A minibinder at the strand edge of a universal stress protein

The edge of a β-strand poses a double problem for a binding partner. Its backbone offers hydrogen bonds that demand exact alignment, while the side chains around it form an uneven, partly hydrophobic surface that must be fitted at the same time. Here such a site belonged to a universal stress protein family member from Alphaproteobacteria, and the partner was a 64-residue minibinder.

Target sequence: MTQCMLLAVDGSQGGDRALEYSIAQVKDRGIELIVAYVIEWSPYSFNTPEENAERHKRRESEISRAKKTIIDPAMEKLAGHNIKAESIVRHGAPVETLNDLAKKHNVDQIVIGRRGQSGIKSLLFGSVAGSLIQTSEVPITVVP

Starting binder: MRIFLIPSRSPRGEEAYILAFRVGNQIHAAYALAEDIDVERVRRGEYTEEEARALLAEFARLRR

Computed backbone of the complex, before any changes:
């Protein structure tokens, strides 16, 4: 059975280190890699039909921007290392969305970046990483 | 290496742990109910990196 990793990117420096970790783990090993970016939903949804049409345009623009600024650079770096990967952009709640993707694609682990200082005994996970650890059916790798 | 057990609770109030180990700067973690693991055996154990990864994967799968 082929192993599969899900990398959650966010365009930050922590995300870049997580990408480099993922490259090192999958390169020349036949491990499948999925690169995912979750665009968190706006909490403001109750609008006129005209405002809802504008919201749909904004969502399309958000996906296009995420692809150009976050996904495409990551995929270019992967291609430079001869790594073929899938990419996914979704709107949603990050933890729920990443867990759903991991289940749908039979992922063996989720890799995510983190900011801040930590030792193992004073683990300071970001809210997404901490929630993933507590809710995911797969191990979580946090790359500082 | 050792696996650290960080006390936690399930949404139903069941005793649980976050099981974690560190390799360089990376932290590898998974969640397990206390009833699904031998907590004291895990706490006392020493593991290679490969063994620790396999153990966390095993425990994470029990949540499926």
């Amino acid at each position: 059975m082929t192993q599969c990793m899900l990398l959650a990117v966010d365009g930050s420096q922590g995300g870049d280190r997580a990408l480099e970790y993922s490259i090192a783990q999958v390169k020349d090993r036949g491990i499948e890699l999925i690169v995912a970016y979750v665009i968190e939903w706006s909490p403001y949804s109750f609008n006129t039909p005209e405002e809802n049409a504008e919201r749909h345009k904004r969502r399309e623009s958000e996906i296009s921007r995420a692809k150009k600024t976050i996904i495409d650079p990551a995929m270019e770096k992967l291609a430079g290392h001869n790594i073929k990967a899938e990419s996914i952009v979704r709107h949603g709640a990050p933890v729920e969305t990443l867990n759903d993707l991991a289940k749908k694609h039979n992922v063996d682990q989720i890799v995510i970046g983190r900011r801040g200082q930590s030792g193992i005994k004073s683990l300071l996970f970001g809210s997404v990483a901490g929630s993933l650890i507590q809710t995911s059916e797969v191990p979580i790798t946090v790359v500082p | 290496m050792r696996i650290f057990l960080i006390p936690s609770r399930s949404p139903r109030g069941e005793e649980a742990y976050i099981l974690a180990f560190r390799v360089g700067n990376q932290i590898h973690a998974a969640y397990a109910l206390a009833e699904d693991i031998d907590v004291e055996r895990v706490r006392r154990g020493e593991y290679t990196e490969e063994e620790a990864r396999a153990l966390l994967a095993e425990f994470a799968r029990l949540r499926r």

In the starting complex, I27 and A29 of the binder's third strand made backbone hydrogen bonds with target V142 and I140. Binder I18 lay against target I133 and Q134, and the binder's second helix reached target Y21 and the loop from E137 to P139.

Every structure and outcome here reflects a prediction model's view of the interface, not a laboratory measurement. Each candidate was made from, and compared with, the best design so far, called the parent.

1. The predicted effect of A29M was weaker binding. In the parent, this third-strand alanine rested against target I133 while its backbone paired with target I140. With methionine, the binder could not be placed reliably, which suggested too little room for a long side chain beside the paired strands. Alanine was kept.

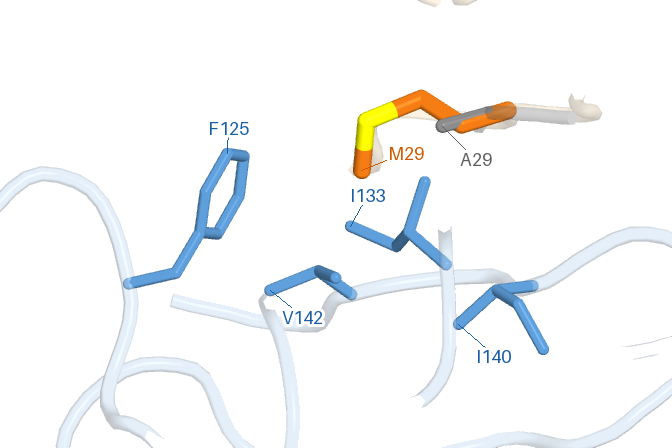
The A29M change, with the old side chain in gray, the new one in orange, and target F125, I133, I140 and V142 in blue. Each close-up shows one of several predicted models, with close polar atoms joined by dashes; the discussion ignores those that don't recur across predictions.

2. The L56M candidate was expected to bind about as well as the parent. Leucine, on the second helix, only grazed target P139, whereas the flexible methionine settled against it. The closer contact brought no evident benefit, and the parent stood.

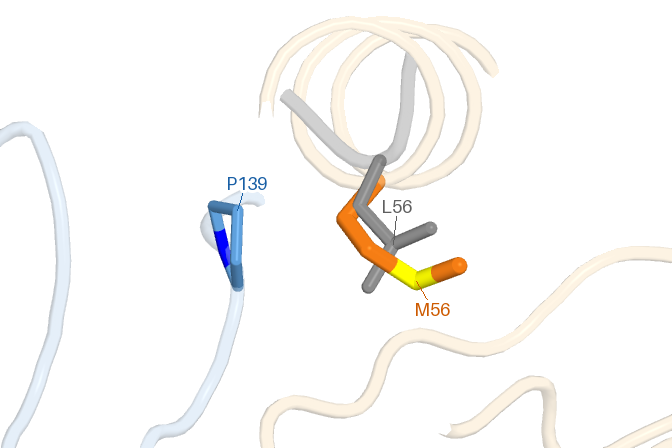
The L56M change beside target P139.

3. Against the target, the R22Y form was predicted to perform on a par with the parent. This second-strand arginine had no consistent partner in the parent, and tyrosine merely brushed target L124. Binder Q26 lost contact with target T141, and binder R64 with target E137. The change was not adopted.

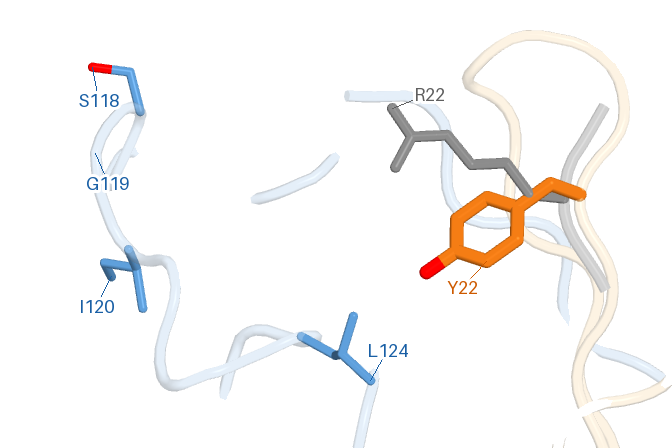
The R22Y change with target S118, G119, I120 and L124.

4. When L56S was applied, modelled binding weakened sharply. Leucine had made only glancing contact with target P139, yet serine left the complex without a dependable arrangement. Since methionine had been tolerated, the position probably needed a sizeable nonpolar side chain, perhaps to support the binder's own helix. Leucine stayed.

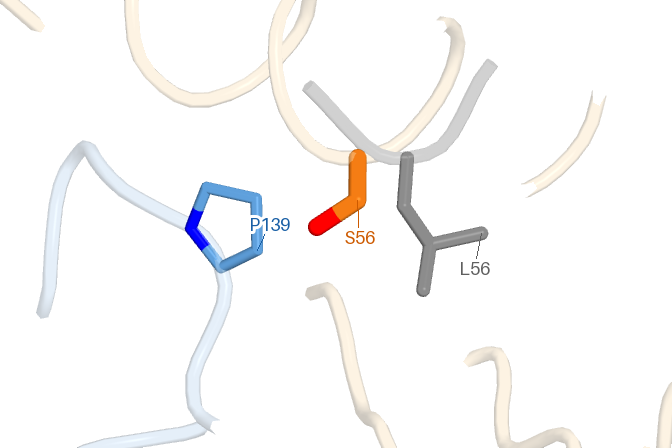
The L56S candidate laid onto the parent's pose, beside target P139.

5. For R53I, computed binding was weaker than the parent's. Arginine had reached from the second helix to hydrogen-bond with target Y21; with isoleucine, no clear binding mode emerged. A short, branched hydrocarbon seemed a poor substitute for a long, charged side chain, and it was set aside.

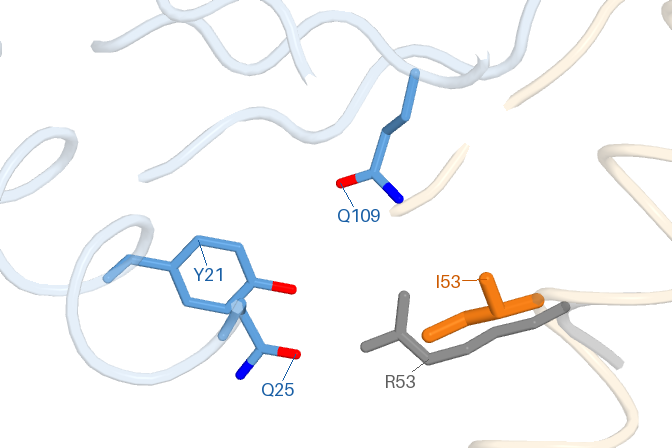
The R53I change with target Y21, Q25 and Q109.

6. The expected effect of F21A was neither stronger nor weaker binding. Neither residue at this second-strand position engaged the target consistently, so the ring appeared dispensable for recognition. The parent was retained.

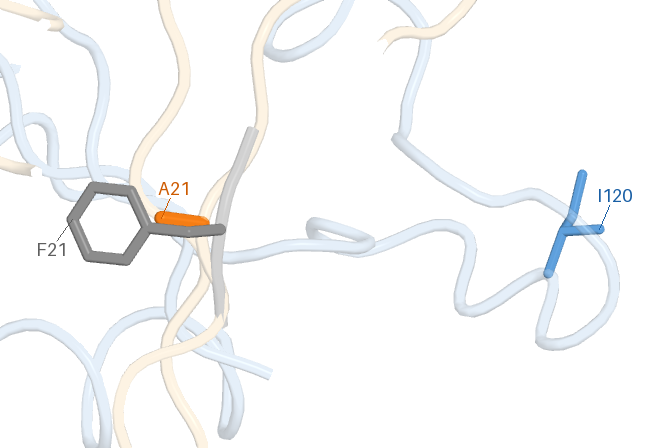
The F21A change with target I120.

7. The Q26V candidate was expected to bind far more tightly than the parent. Glutamine, on the third strand, had lain against target Y21, T141 and V143, and valine kept Y21 and V143. On the second helix, binder A57 gained contact with target P139, and binder A60 with target E137. Valine favors strand geometry and brings no polar amide to these hydrophobic neighbors, which may have seated the whole binder better. This candidate became the parent.

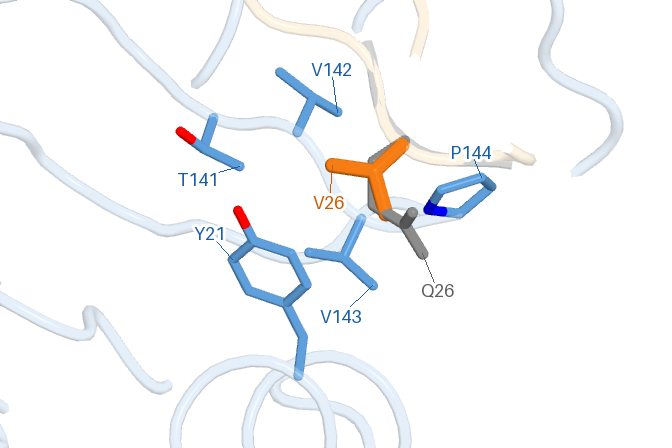
The Q26V change with target Y21, T141, V142, V143 and P144.

8. Against the target, the A60K form was predicted to perform worse than the parent. Alanine had fitted against target E137, V138 and P139. Lysine kept V138, formed a salt bridge with target D108 and hydrogen-bonded to the backbone of target N106 and V107. Distant contacts also changed, with binder I27 leaving target F125 and binder Y31 leaving target I133. The new polar bonds apparently did not repay the loss of a close fit, and alanine remained.

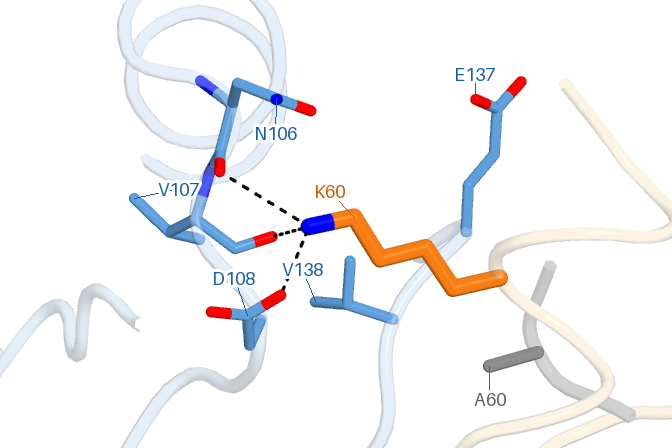
The A60K change, with the old binder laid onto the new pose, near target N106, V107, D108, E137 and V138.

9. When R53K was applied, modelled binding stayed about the same. Lysine gave up the hydrogen bond to target Y21 and only skimmed target Q25, while binder I6 lost target L123. Taken with R53I, this suggested that length or positive charge mattered more than that particular bond. Arginine was kept.

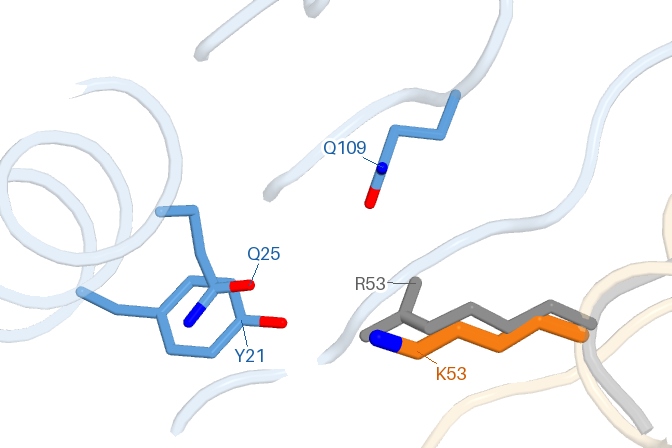
The R53K change with target Y21, Q25 and Q109.

10. For F4E, computed binding was stronger than the parent's. On the first strand, glutamate touched target I120 as phenylalanine had. Binder I6 exchanged target L123 for I120 and L124, binder R64 gained a salt bridge with target E137, and binder I27 lost target F125. A negative charge may have suited nearby target K121, although no salt bridge to it appeared, so the benefit could have been indirect. The change was carried forward alongside Q26V.

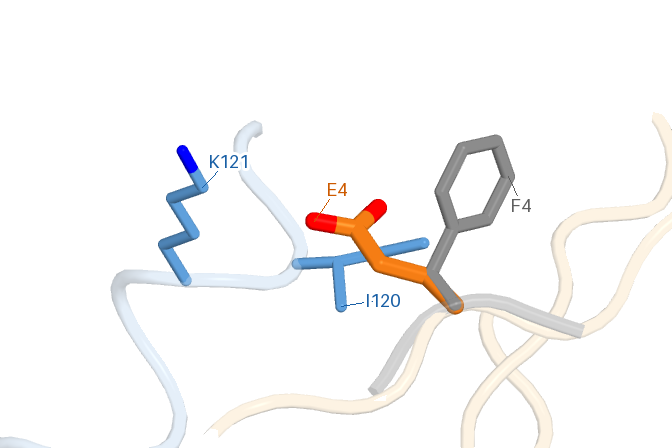
The F4E change with target I120 and K121.

11. The predicted effect of A29Y was much weaker binding. Alanine's fit against target I133 and its backbone pairing with target I140 gave way to an uncertain placement of the binder. As with methionine, crowding was the probable cause, and a rigid ring would be harder still to accommodate. The parent stood.

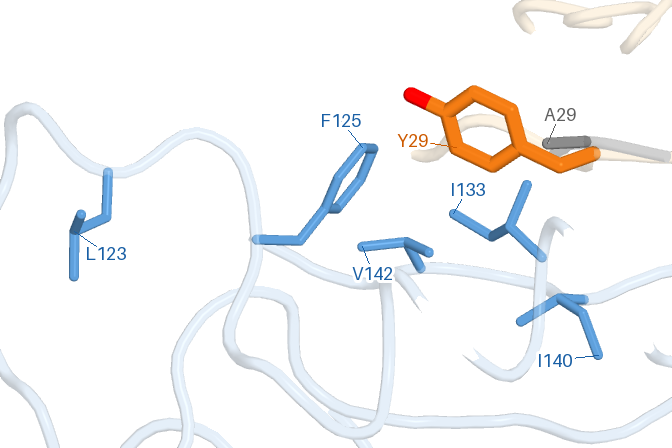
The A29Y change with target L123, F125, I133, I140 and V142.

12. The N25T candidate was expected to bind about as tightly as the parent. Both small polar residues leaned on target P144 from the loop before the third strand, and the contact seemed indifferent to their shapes. Asparagine stayed.

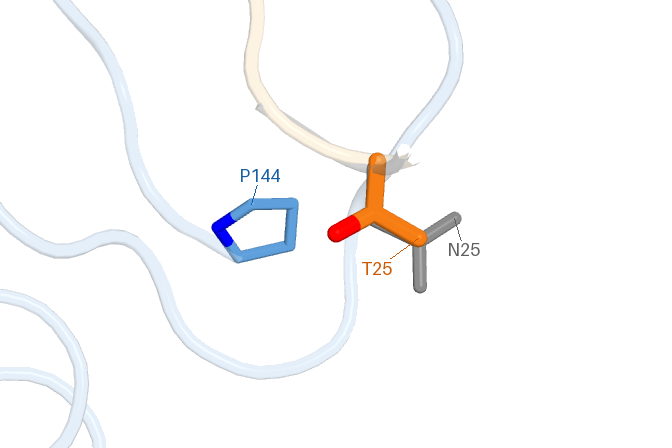
The N25T change beside target P144.

13. Against the target, the A30Y form was predicted to perform far worse than the parent. Alanine had scarcely reached target I133, but tyrosine left no trustworthy docking. Its place next to the paired stretch of the third strand probably allowed little bulk. The change was rejected.

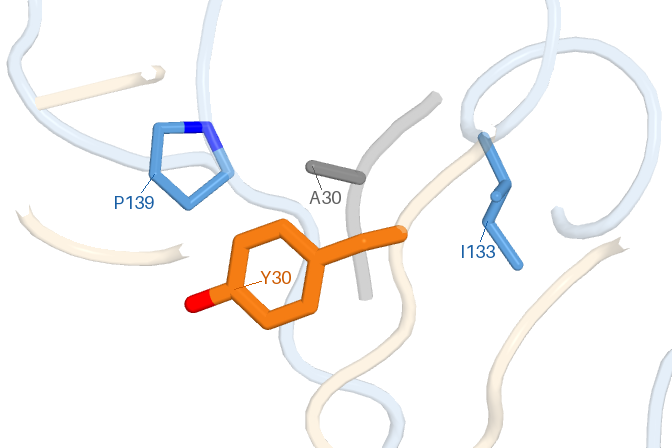
The A30Y change with target I133 and P139.

14. When A20Q was applied, modelled binding was essentially unchanged. The second-strand alanine had sat against target I120, whereas glutamine lightly touched target F125. Binder E4 and I6 also lost I120, suggesting some latitude in how this patch was covered. The parent was retained.

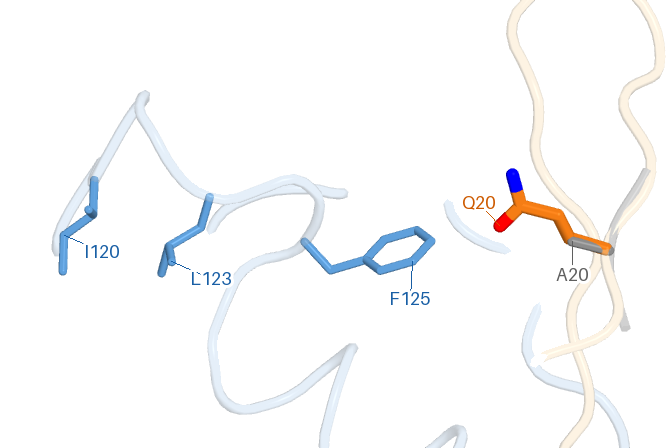
The A20Q change with target I120, L123 and F125.

15. For Y31L, computed binding was stronger than the parent's. Tyrosine had pressed against target I133 and Q134, which leucine only just reached. Elsewhere, binder P11, I27 and A30 gained target T135, L123 and P139, respectively, while binder E4, V26 and A57 lost target I120, V143 and P139. The smaller residue may have let the third strand settle differently, but this exchange of contacts did not clearly explain the gain. The parent now carried F4E+Q26V+Y31L.

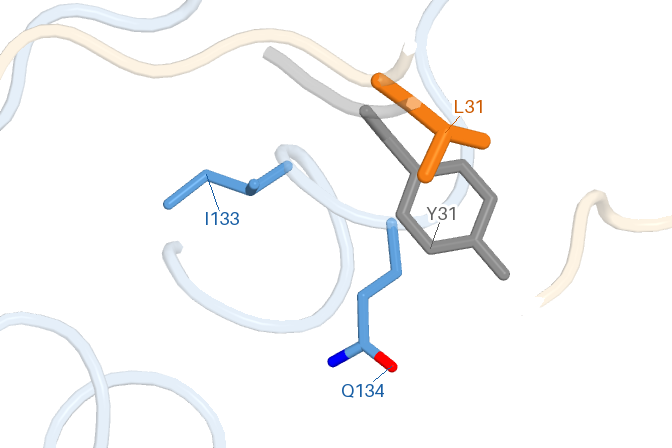
The Y31L change with target I133 and Q134.

16. The expected effect of R22H was much weaker binding. In this parent, arginine hydrogen-bonded to the backbone of target S118. The shorter histidine found no lasting partner, and the binder shifted: its I6 left target I120 and K121 for F125, its P11 left target T135, and its S8 bonded to target Q134. Tyrosine had been tolerated when arginine had no such bond, so arginine's value seemed to depend on the surrounding interface. It was kept.

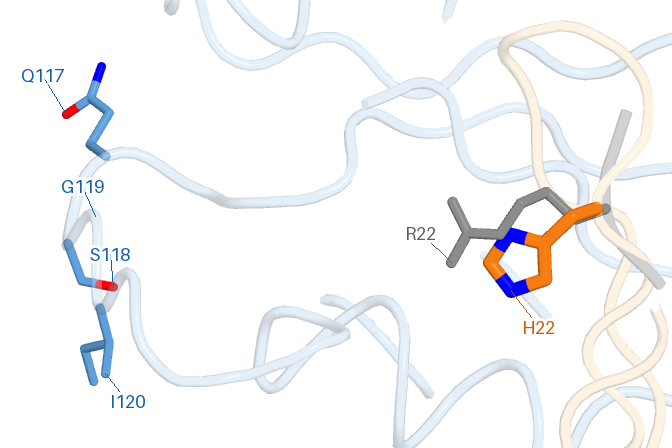
The R22H change with target Q117, S118, G119 and I120.

17. The A30F candidate was expected to bind far less tightly than the parent. Alanine by now nestled against target P139, and with phenylalanine the complex had no well-defined geometry. The resemblance to A30Y pointed to the ring's bulk, rather than tyrosine's hydroxyl, as the difficulty. Alanine remained.

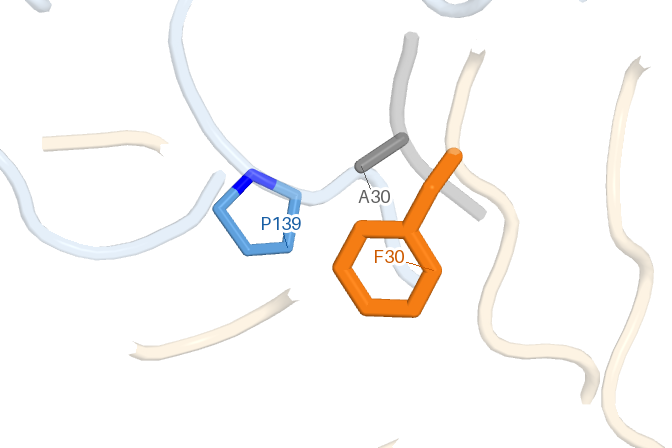
The A30F change beside target P139.

18. Against the target, the H28F form was predicted to perform far worse than the parent. On the third strand, histidine had both rested on target T141 and hydrogen-bonded to it. Phenylalanine preserved only the packing. Binder I6 and R64 also lost contact with target I120 and E137, though binder S8 gained a bond to target Q134. The threonine probably needed a polar partner when covered, and histidine stayed.

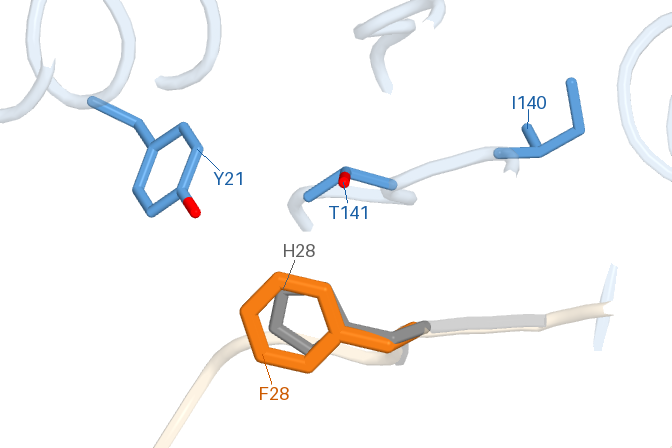
The H28F change with target Y21, I140 and T141.

19. When E14D was applied, modelled binding held steady. Neither acidic residue at this second-strand position made lasting contact with the target, so shortening the side chain presumably left the interface undisturbed. The change was not adopted.

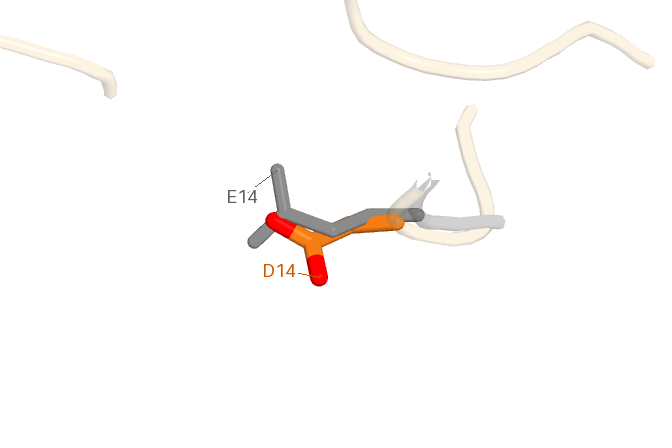
The E14D change, with no target residue close enough to be drawn.

The best design overall was F4E+Q26V+Y31L. It was predicted to bind far better than the starting binder, and its interface was modelled with confidence.

Final binder: MRIELIPSRSPRGEEAYILAFRVGNVIHAALALAEDIDVERVRRGEYTEEEARALLAEFARLRR

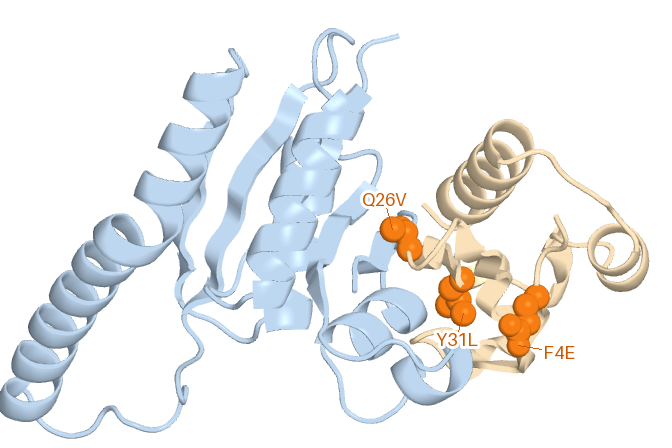
The whole final complex, with the target in pale blue, the binder in pale orange and the side chains of F4E+Q26V+Y31L as orange spheres.

The predictions favored a binder whose third strand paired with target V142 and I140 through binder I27 and A29. Along that strand they preferred a compact, β-branched valine at 26 against target Y21, a hydrogen-bonding histidine at 28 for target T141, small alanines at 29 and 30, and leucine over tyrosine at 31. Beside this core, binder I6, I18 and I27 covered the hydrophobic surface formed by target I120, L123, L124 and I133, although these isoleucines were never varied.

Elsewhere on the binder, the predictions favored glutamate over phenylalanine at 4, an arginine at 22 able to reach the backbone of target S118, a long cationic residue at 53, a sizeable nonpolar one at 56, and alanine at 60 against target V138 and P139. Binder positions 14, 20, 21 and 25 tolerated the replacements tried. The changes to avoid, on these predictions, were added bulk at 29 or 30, lysine at 60, a nonpolar ring at 28, histidine at 22, isoleucine at 53 and serine at 56.